# Side-chain replacements in a minibinder against ribonuclease HII

The surface the binder covers lies on ribonuclease HII from the Parcubacteria group, where the N-terminal strand runs near helices and loops bearing both hydrophobic and charged side chains. All structures and binding outcomes here come from computation, not experiment.

Target sequence: MDFNCIVGLDEVGRGPLAGPIVAAAVHISDFNVLKGMKFGDSKSMSAKRREKLFAFFKSKSEIKWGIGNVSNNTIDKINILEATKLAMRKALDNLNVKPDLVIIDGNFKIGLNVLELPVIKGDERIVSCSVASIVAKVTRDRLMDKYDLKYPEYGFKNHKGYGTKEHRDAIKKYGYSKIHRKSFRVK

Starting binder sequence: MLTEEEYEEFAKVAKEHKKENPDEKITMVNYDPKTVIEYLPESEEKALLIIHHKGKKYVFIIPI

The two are predicted to dock like this:
């Protein structure tokens, strides 16, 4: 099959007890800008390395992306799976291209009128999904750092909203903030 | 347009690269300045082959 525009999709933030889910949609017009590069899992690489890669991607006109952000309130209303699909659709819309193939990191489709290809562990296996993983992670981590300034009692800069002991203890002590996912089980 | 000869060469190169680099998470072969090949075994029987070639993109599901 012959394609003019392939987009890779990934999200971050399905597991946290707080904050949004963030998806990135990535289009790479010339893969040679990535020649010789190796990616790790965006979650396992250092924050410093993720930021360095993000700056590199931003410096290349051949790499374009859109971001989709879906709030904790919407997650509570429609559940995490549907919120993930919504974030991915928003990311694709904000990329503002006409894809004829969308490769999705995961085991689900998001209801597009173009060809969708789910790929399990796509963030480790498909270059455009790997870039999307890094872009989404940097974007969401920066949002959680800003929420740490607004809600300093929860430790968001440390755990990014994930259910660490620190986070669960803070919820027990202070209750929920406005950005907590009230539909998620704390324990 | 990707010729059959080009397709067969790119598929062979991708398979050999994966065989020589079995622990590599992303199999991306920089074949020449205008050609990049991604190879993803999906099962013991099928693989996804993505070929960026001379500004065009091609996707195949191929037997292995």
């Amino acid at each position: 099959m012959d394609f003019n525009c392939i987009v890779g999709l990934d999200e971050v933030g399905r597991g946290p007890l707080a904050g949004p889910i963030v998806a990135a949609a990535v289009h790479i017009s010339d893969f040679n800008v990535l020649k010789g590069m190796k990616f790790g899992d965006s979650k396992s690489m250092s924050a410093k390395r993720r930021e360095k890669l993000f700056a590199f991607f931003k410096s290349k006109s051949e790499i374009k992306w859109g971001i989709g952000n879906v709030s904790n309130n919407t997650i509570d209303k429609i559940n995490i799976l549907e919120a993930t699909k919504l974030a991915m659709r928003k990311a694709l819309d904000n990329l503002n291209v006409k894809p004829d193939l969308v490769i999705i990191d995961g085991n689900f489709k998001i209801g597009l009128n173009v060809l969708e290809l789910p790929v399990i562990k796509g963030d480790e296996r498909i270059v455009s999904c790997s870039v999307a993983s890094i872009v989404a992670k940097v974007t969401r981590d920066r949002l959680m750092d800003k929420y740490d300034l607004k809600y300093p009692e929860y430790g968001f800069k440390n755990h990014k909203g994930y259910g660490t002991k620190e986070h669960r203890d803070a919820i027990k002590k202070y209750g929920y903030s406005k950005i907590h996912r009230k539909s998620f089980r704390v324990k | 347009m990707l010729t059959e000869e080009e397709y067969e060469e790119f598929a062979k190169v991708a398979k050999e690269h994966k065989k020589e680099n079995p622990d590599e998470k992303i199999t991306m072969v920089n074949y020449d300045p205008k050609t990049v090949i991604e190879y993803l075994p999906e099962s013991e029987e099928k693989a996804l082959l993505i070929i960026h070639h001379k500004g065009k993109k091609y996707v195949f599901i191929i037997p292995i």

The 64-residue starting binder has no reliable placement on the target. Each round changes the baseline, meaning the best design so far.

## Round 1: E38V and E42T

Binder Glu38, in the second strand, becomes valine, and loop residue Glu42 becomes threonine. Neither has known contacts yet. The variant is predicted to bind more weakly and is dropped. It remains unplaced, so contacts cannot explain the loss.

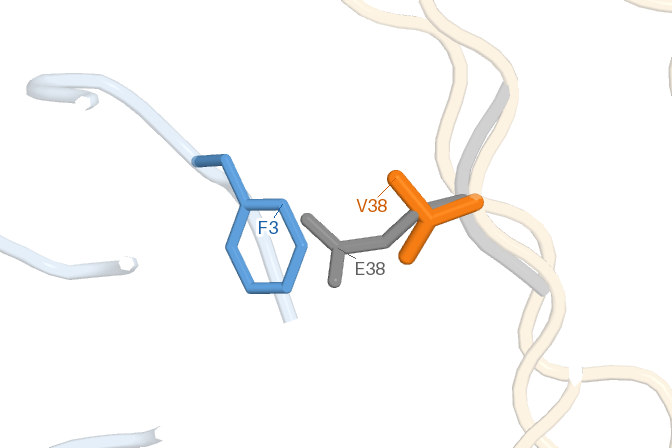
E38V near target Phe3, with the old binder laid onto the new pose; the old side chain is gray, the new one orange and target residues blue. Only one of the repeated predictions is pictured each time, with dashes for its possible hydrogen bonds; the discussion ignores those that don't recur across predictions.

## Round 2: K25Y and H52F

Aromatic rings replace binder Lys25, in a loop, and His52, in the third strand, both without established partners. Predicted binding is weaker, with no dependable pose to show why. The baseline stays.

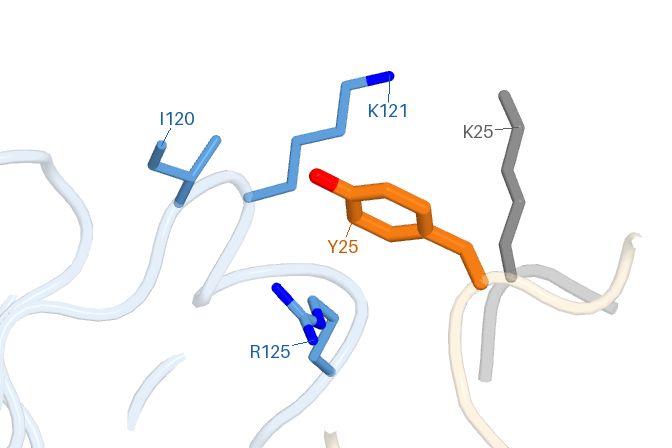
K25Y near target Ile120, Lys121 and Arg125, with the old binder laid onto the new pose.

## Round 3: V59L

Val59, in the unplaced binder's fourth strand, grows by one carbon to leucine. This design is predicted to bind more weakly and is set aside. Its position is too uncertain to suggest a cause.

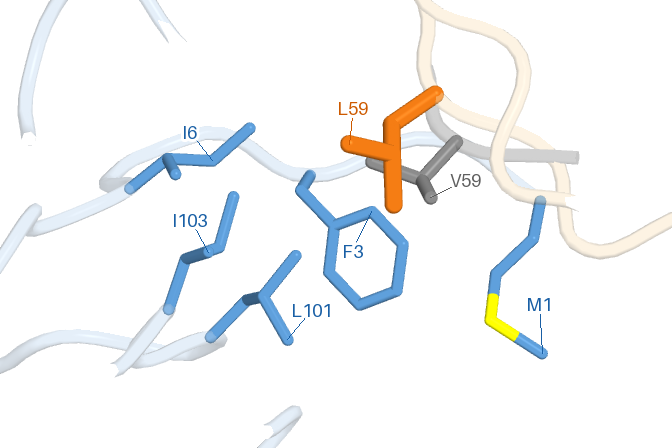
V59L with target Met1, Phe3 and Ile6.

## Round 4: I26K and P41Q

Binder loop residue Ile26 becomes a charged lysine, and second-strand Pro41 a more flexible glutamine. Their contacts are undefined. The pair is expected to bind more weakly and is discarded, again without an interpretable pose.

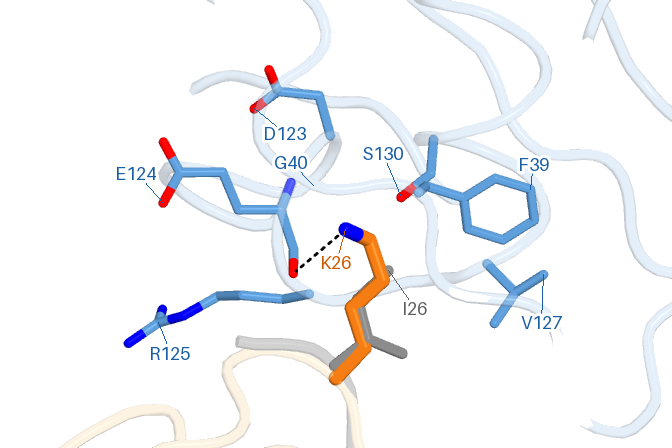
I26K with target Phe39, Glu124, Arg125 and Val127.

## Round 5: E38D and L40F

In the binder's second strand, still without assigned contacts, Glu38 shortens to aspartate and Leu40 becomes phenylalanine. Modelled binding weakens, and the starting design remains the baseline. No trustworthy interface emerges to explain this.

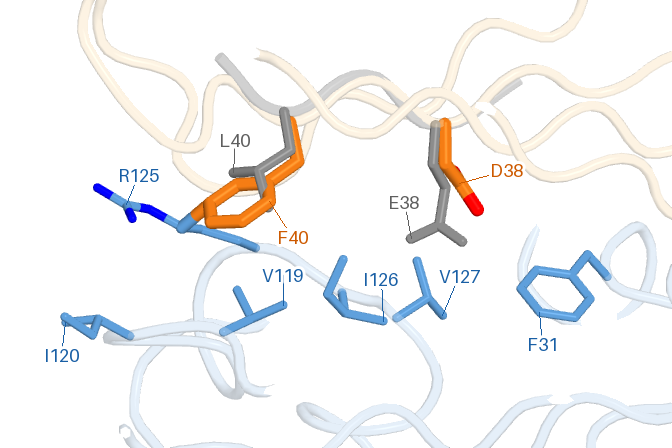
L40F and E38D with target Phe31, Arg125, Ile126 and Val127.

## Round 6: P33D and K57F

Aspartate replaces binder loop residue Pro33, and phenylalanine replaces fourth-strand Lys57; neither old residue has defined partners. The design is predicted to bind far more tightly, and both replacements enter the baseline.

The binder now has a credible pose. Its Phe57 forms a backbone-to-backbone hydrogen bond with target Phe3 and nestles against target Phe3, Asn4, Ile6 and Phe31. The backbone of binder Asp33 hydrogen-bonds to target Asn32. A ring plausibly suits this largely hydrophobic patch better than lysine, while removing proline frees a backbone NH. Neither replacement is tested alone, so the credit cannot be divided.

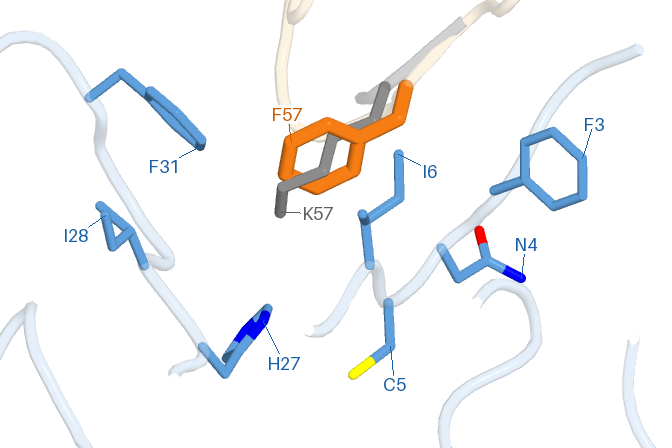
K57F with target Phe3, Asn4, Ile6 and Phe31.

## Round 7: E42R

Binder Glu42, which only grazes target Val119 and Arg125, reverses charge to arginine. Predicted binding is about the same, and the baseline keeps glutamate. Arg42 hydrogen-bonds to the backbone of target Pro118, but at the rim such a bond may merely replace one with water.

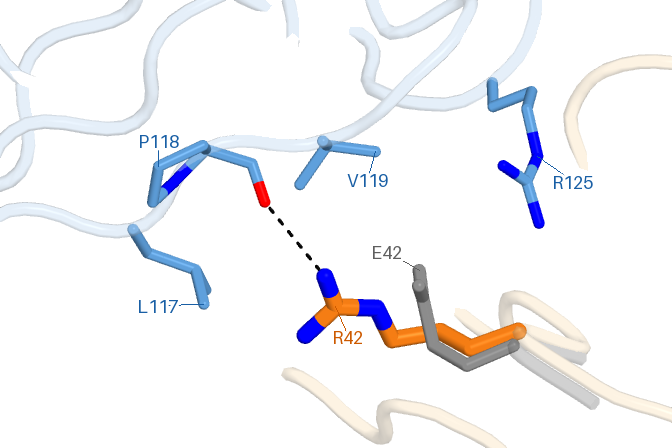
E42R with target Pro118, Val119 and Arg125.

## Round 8: L40N and K56D

Binder Leu40, resting against target Arg125 and Ile126, becomes asparagine. Fourth-strand Lys56, salt-bridged to target Asp2, becomes aspartate. The variant is predicted to bind far more weakly and is dropped.

The pose is no longer reliable. Asparagine probably covers the hydrophobic target Ile126 poorly, and aspartate may repel target Asp2. Either could account for the loss.

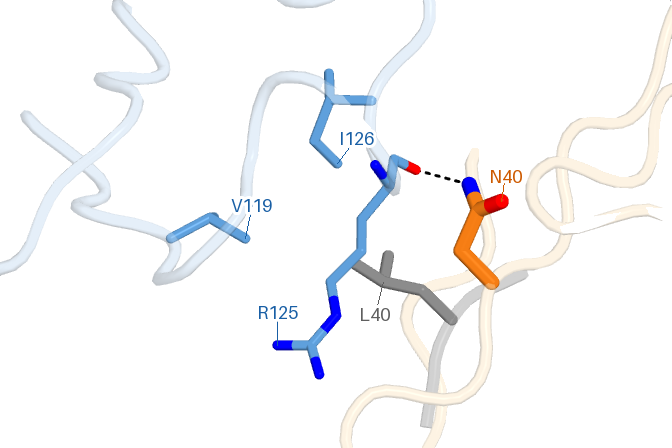
L40N with target Val119, Arg125 and Ile126.

## Round 9: N30L and Y58M

Leucine replaces binder Asn30, a first-strand residue that hydrogen-bonds to target Asn32 and leans on Lys35. Methionine replaces fourth-strand Tyr58, which lies against target Asp2. Much weaker binding is predicted, so neither is kept.

Both new side chains keep the packing, but the hydrogen bond disappears. Binder Met28 also loses target Leu34, and binder Asp32 and Val36 lose their contacts with target Asn32, although binder Lys56 gains a hydrogen bond to target Asn4. Loosening around target Asn32 may be the cause, with either replacement responsible.

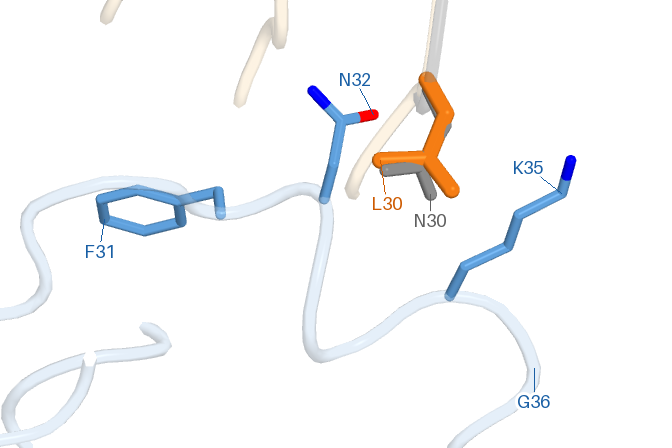
N30L with target Phe31, Asn32 and Lys35.

## Round 10: E38R

Binder Glu38 sits against target Val127 and hydrogen-bonds to its backbone. With arginine there, the design is predicted to bind far more weakly, and the baseline stands. No dependable pose survives. Glutamate probably accepts a bond from a backbone NH, which the longer, positively charged arginine side chain cannot do.

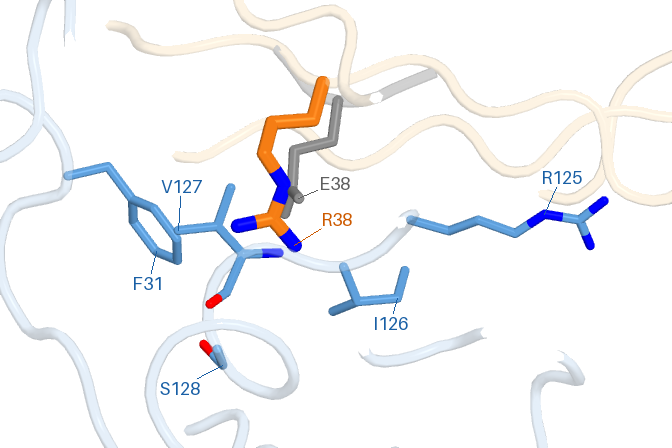
E38R with target Arg125, Ile126 and Val127.

## Round 11: H52Q

Glutamine replaces binder His52, which contacts target Asp30 and Phe31. This design is predicted to bind more tightly and becomes the baseline. Gln52 hydrogen-bonds to the backbone of target Ser29 and Phe31. Its flexible amide, both donor and acceptor, likely reaches groups that the rigid ring cannot.

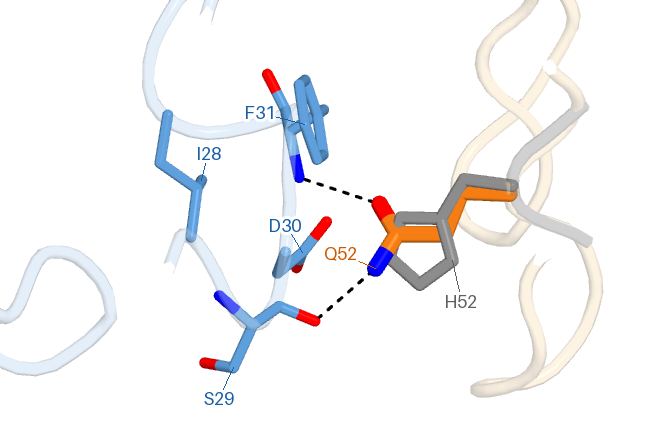
H52Q with target Ser29, Asp30 and Phe31.

## Round 12: E38S and F57V

Binder Glu38, bonded to the target Val127 backbone, shrinks to serine. Binder Phe57, seated among target Phe3, Asn4, Ile6, His27 and Phe31, shrinks to valine. Predicted binding falls sharply, and the pair is discarded.

The binder's placement becomes uncertain. Serine may be too short for the bond and valine too small for the patch, though their effects are not separated.

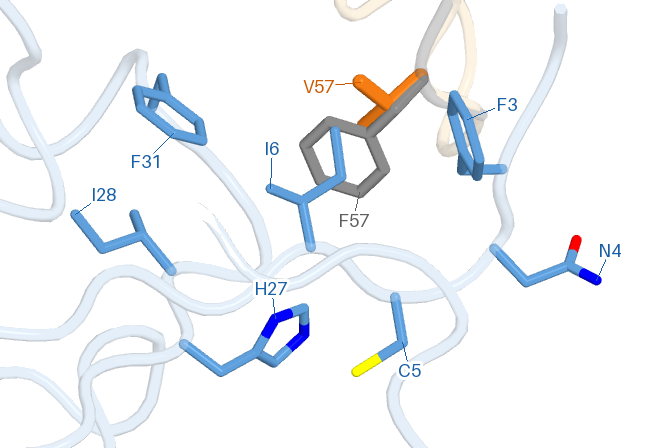
F57V with target Phe3, Ile6, His27 and Phe31, the variant laid onto the earlier design's pose.

## Round 13: K25R

Binder Lys25, which touches target Glu124 and forms a salt bridge with it, becomes arginine. Computed binding is essentially unchanged, so lysine stays. Arg25 keeps the contact without the bridge, suggesting that this ion pair contributes little.

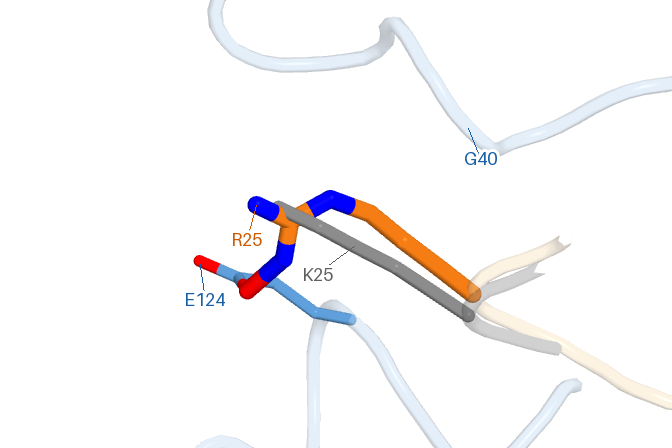
K25R with target Gly40 and Glu124.

## Round 14: D32E and Q52M

Binder Asp32, whose first-strand backbone bonds to target Asn32, becomes glutamate. Binder Gln52, bonded to the target backbone at Ser29 and Phe31, becomes methionine. The result is predicted to bind far more weakly and is not kept.

Met52 touches target Asp30 and Phe31 without those bonds, and Glu32 has no stable contact. Binder Asp33 also loses its bond to target Asn32, and binder Lys25 its packing against target Glu124. The missing hydrogen bonds probably matter, but neither replacement can be singled out.

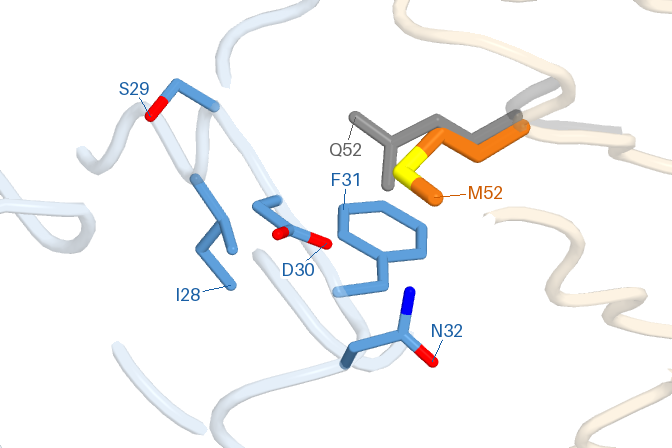
Q52M with target Ser29, Asp30, Phe31 and Asn32.

## Round 15: E38Q and I61T

Binder Glu38, the partner of target Val127, becomes neutral glutamine. Fourth-strand Ile61, with no consistent target contact, becomes threonine. Together they yield a design predicted to bind more tightly, and both are carried forward.

Gln38 retains the packing and backbone bond at target Val127, while Thr61 stays off the interface. Binder Ile50 now meets target Ile126, and binder Gln52 settles against target Asp30 and Phe31, though binder Lys25 lets go of target Glu124. An amide may be cheaper to bury than a carboxylate, but an indirect effect of Thr61 remains possible.

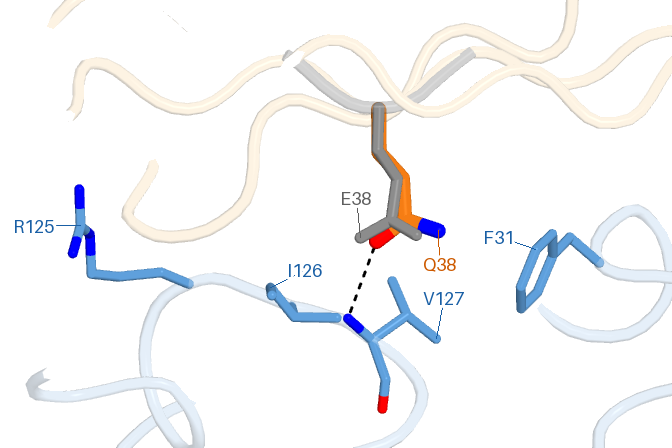
E38Q with target Phe31, Ile126 and Val127.

## Round 16: E42L

Leucine replaces binder Glu42, which just brushes target Arg125. Predicted binding holds level, and the baseline is retained. Leu42 makes equally slight contact, consistent with a peripheral position. Binder Gln52 trades its bond to target Ser29 for one to target Asp30, and binder Phe57 reaches target Ser29.

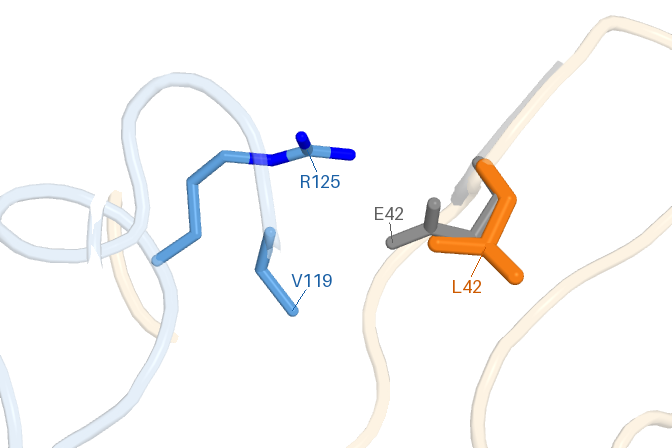
E42L with target Val119 and Arg125.

## Round 17: Q38F and F60M

Binder Gln38, bonded to the backbone of target Val127, becomes phenylalanine. Fourth-strand Phe60, in glancing contact with target Met1, becomes methionine. The variant is expected to bind far more weakly and is dropped.

It has no reliable pose. A bulky ring unable to hydrogen-bond at position 38 is a plausible cause, though F60M may contribute.

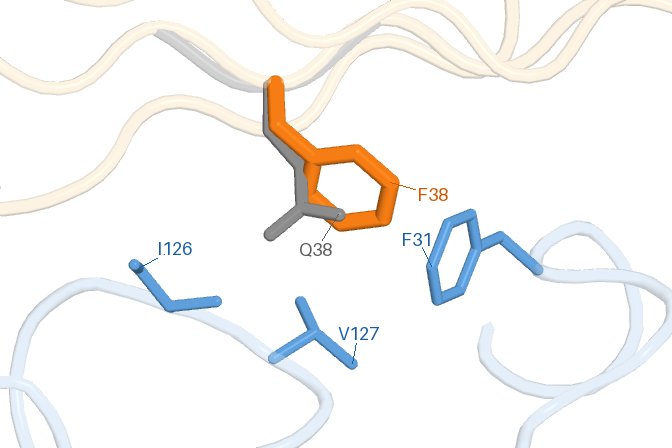
Q38F with target Phe31, Ile126 and Val127, the variant laid onto the earlier design's pose.

## Round 18: N30V and E42L

Binder Asn30, which bonds to target Asn32 and touches Lys35, becomes valine. Binder Glu42, at the fringe of target Arg125, becomes leucine. Predicted binding scarcely moves, and neither is adopted.

Val30 keeps only the contact with target Lys35. Binder Asp32 loses its bond to target Asn32, binder Ile50 leaves target Ile126, and binder Gln52 switches a bond from target Ser29 to Asp30. The Asn30 hydrogen bond thus appears dispensable here, so its loss alone is unlikely to explain round 9.

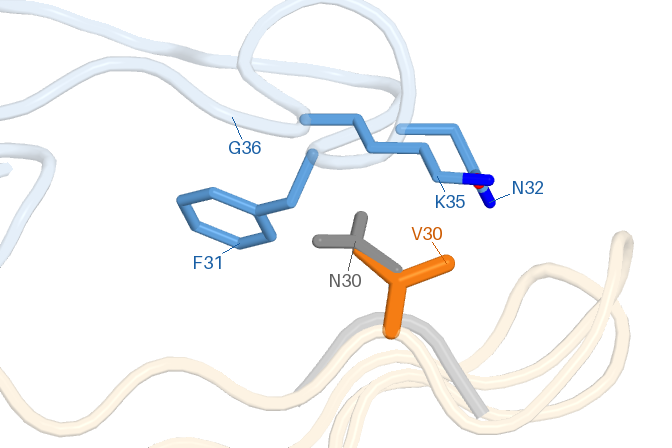
N30V with target Phe31, Asn32 and Lys35.

## The resulting design: P33D, E38Q, H52Q, K57F and I61T

The best design is the baseline from round 15. It has a confidently modelled interface and is predicted to bind far more tightly than the start.

Final binder sequence: MLTEEEYEEFAKVAKEHKKENPDEKITMVNYDDKTVIQYLPESEEKALLIIQHKGKFYVFTIPI

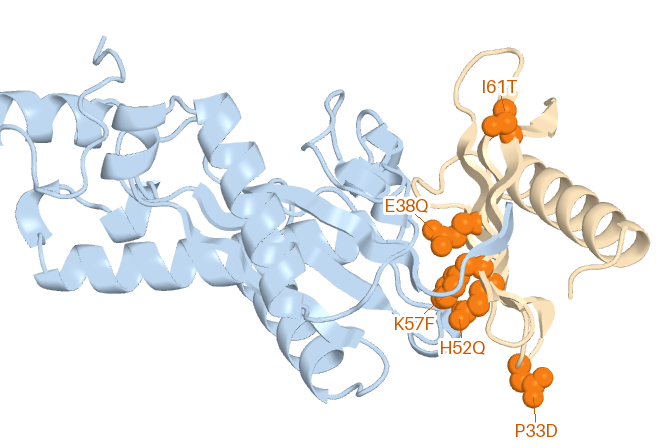
The whole final complex, with the target pale blue, the binder pale orange and side chains that differ from the start as orange spheres.

## What this target wants from a binder

The predictions favor a binder strand paired with the target's N-terminal strand: binder Phe57 and Val59 make backbone bonds with target Phe3 and Met1, and binder Lys56 offers a positive charge to target Asp2. A large aromatic side chain at binder position 57 appears to suit the patch around target Phe3, Ile6 and Phe31.

They also favor glutamine at binder positions 38 and 52, reaching the target backbone at Val127 and at Ser29 and Phe31. Hydrophobic binder residues Ile26, Leu40 and Ile50 cover the target's Arg125 to Val127 stretch, while the binder backbone at positions 32 and 33 holds target Asn32.

The predictions argue most directly against arginine at binder position 38. Paired replacements also caution against short or aromatic side chains there, methionine at 52, a polar residue at 40, an acid at 56 and a small residue at 57. Changes at peripheral position 42 bring no predicted gain.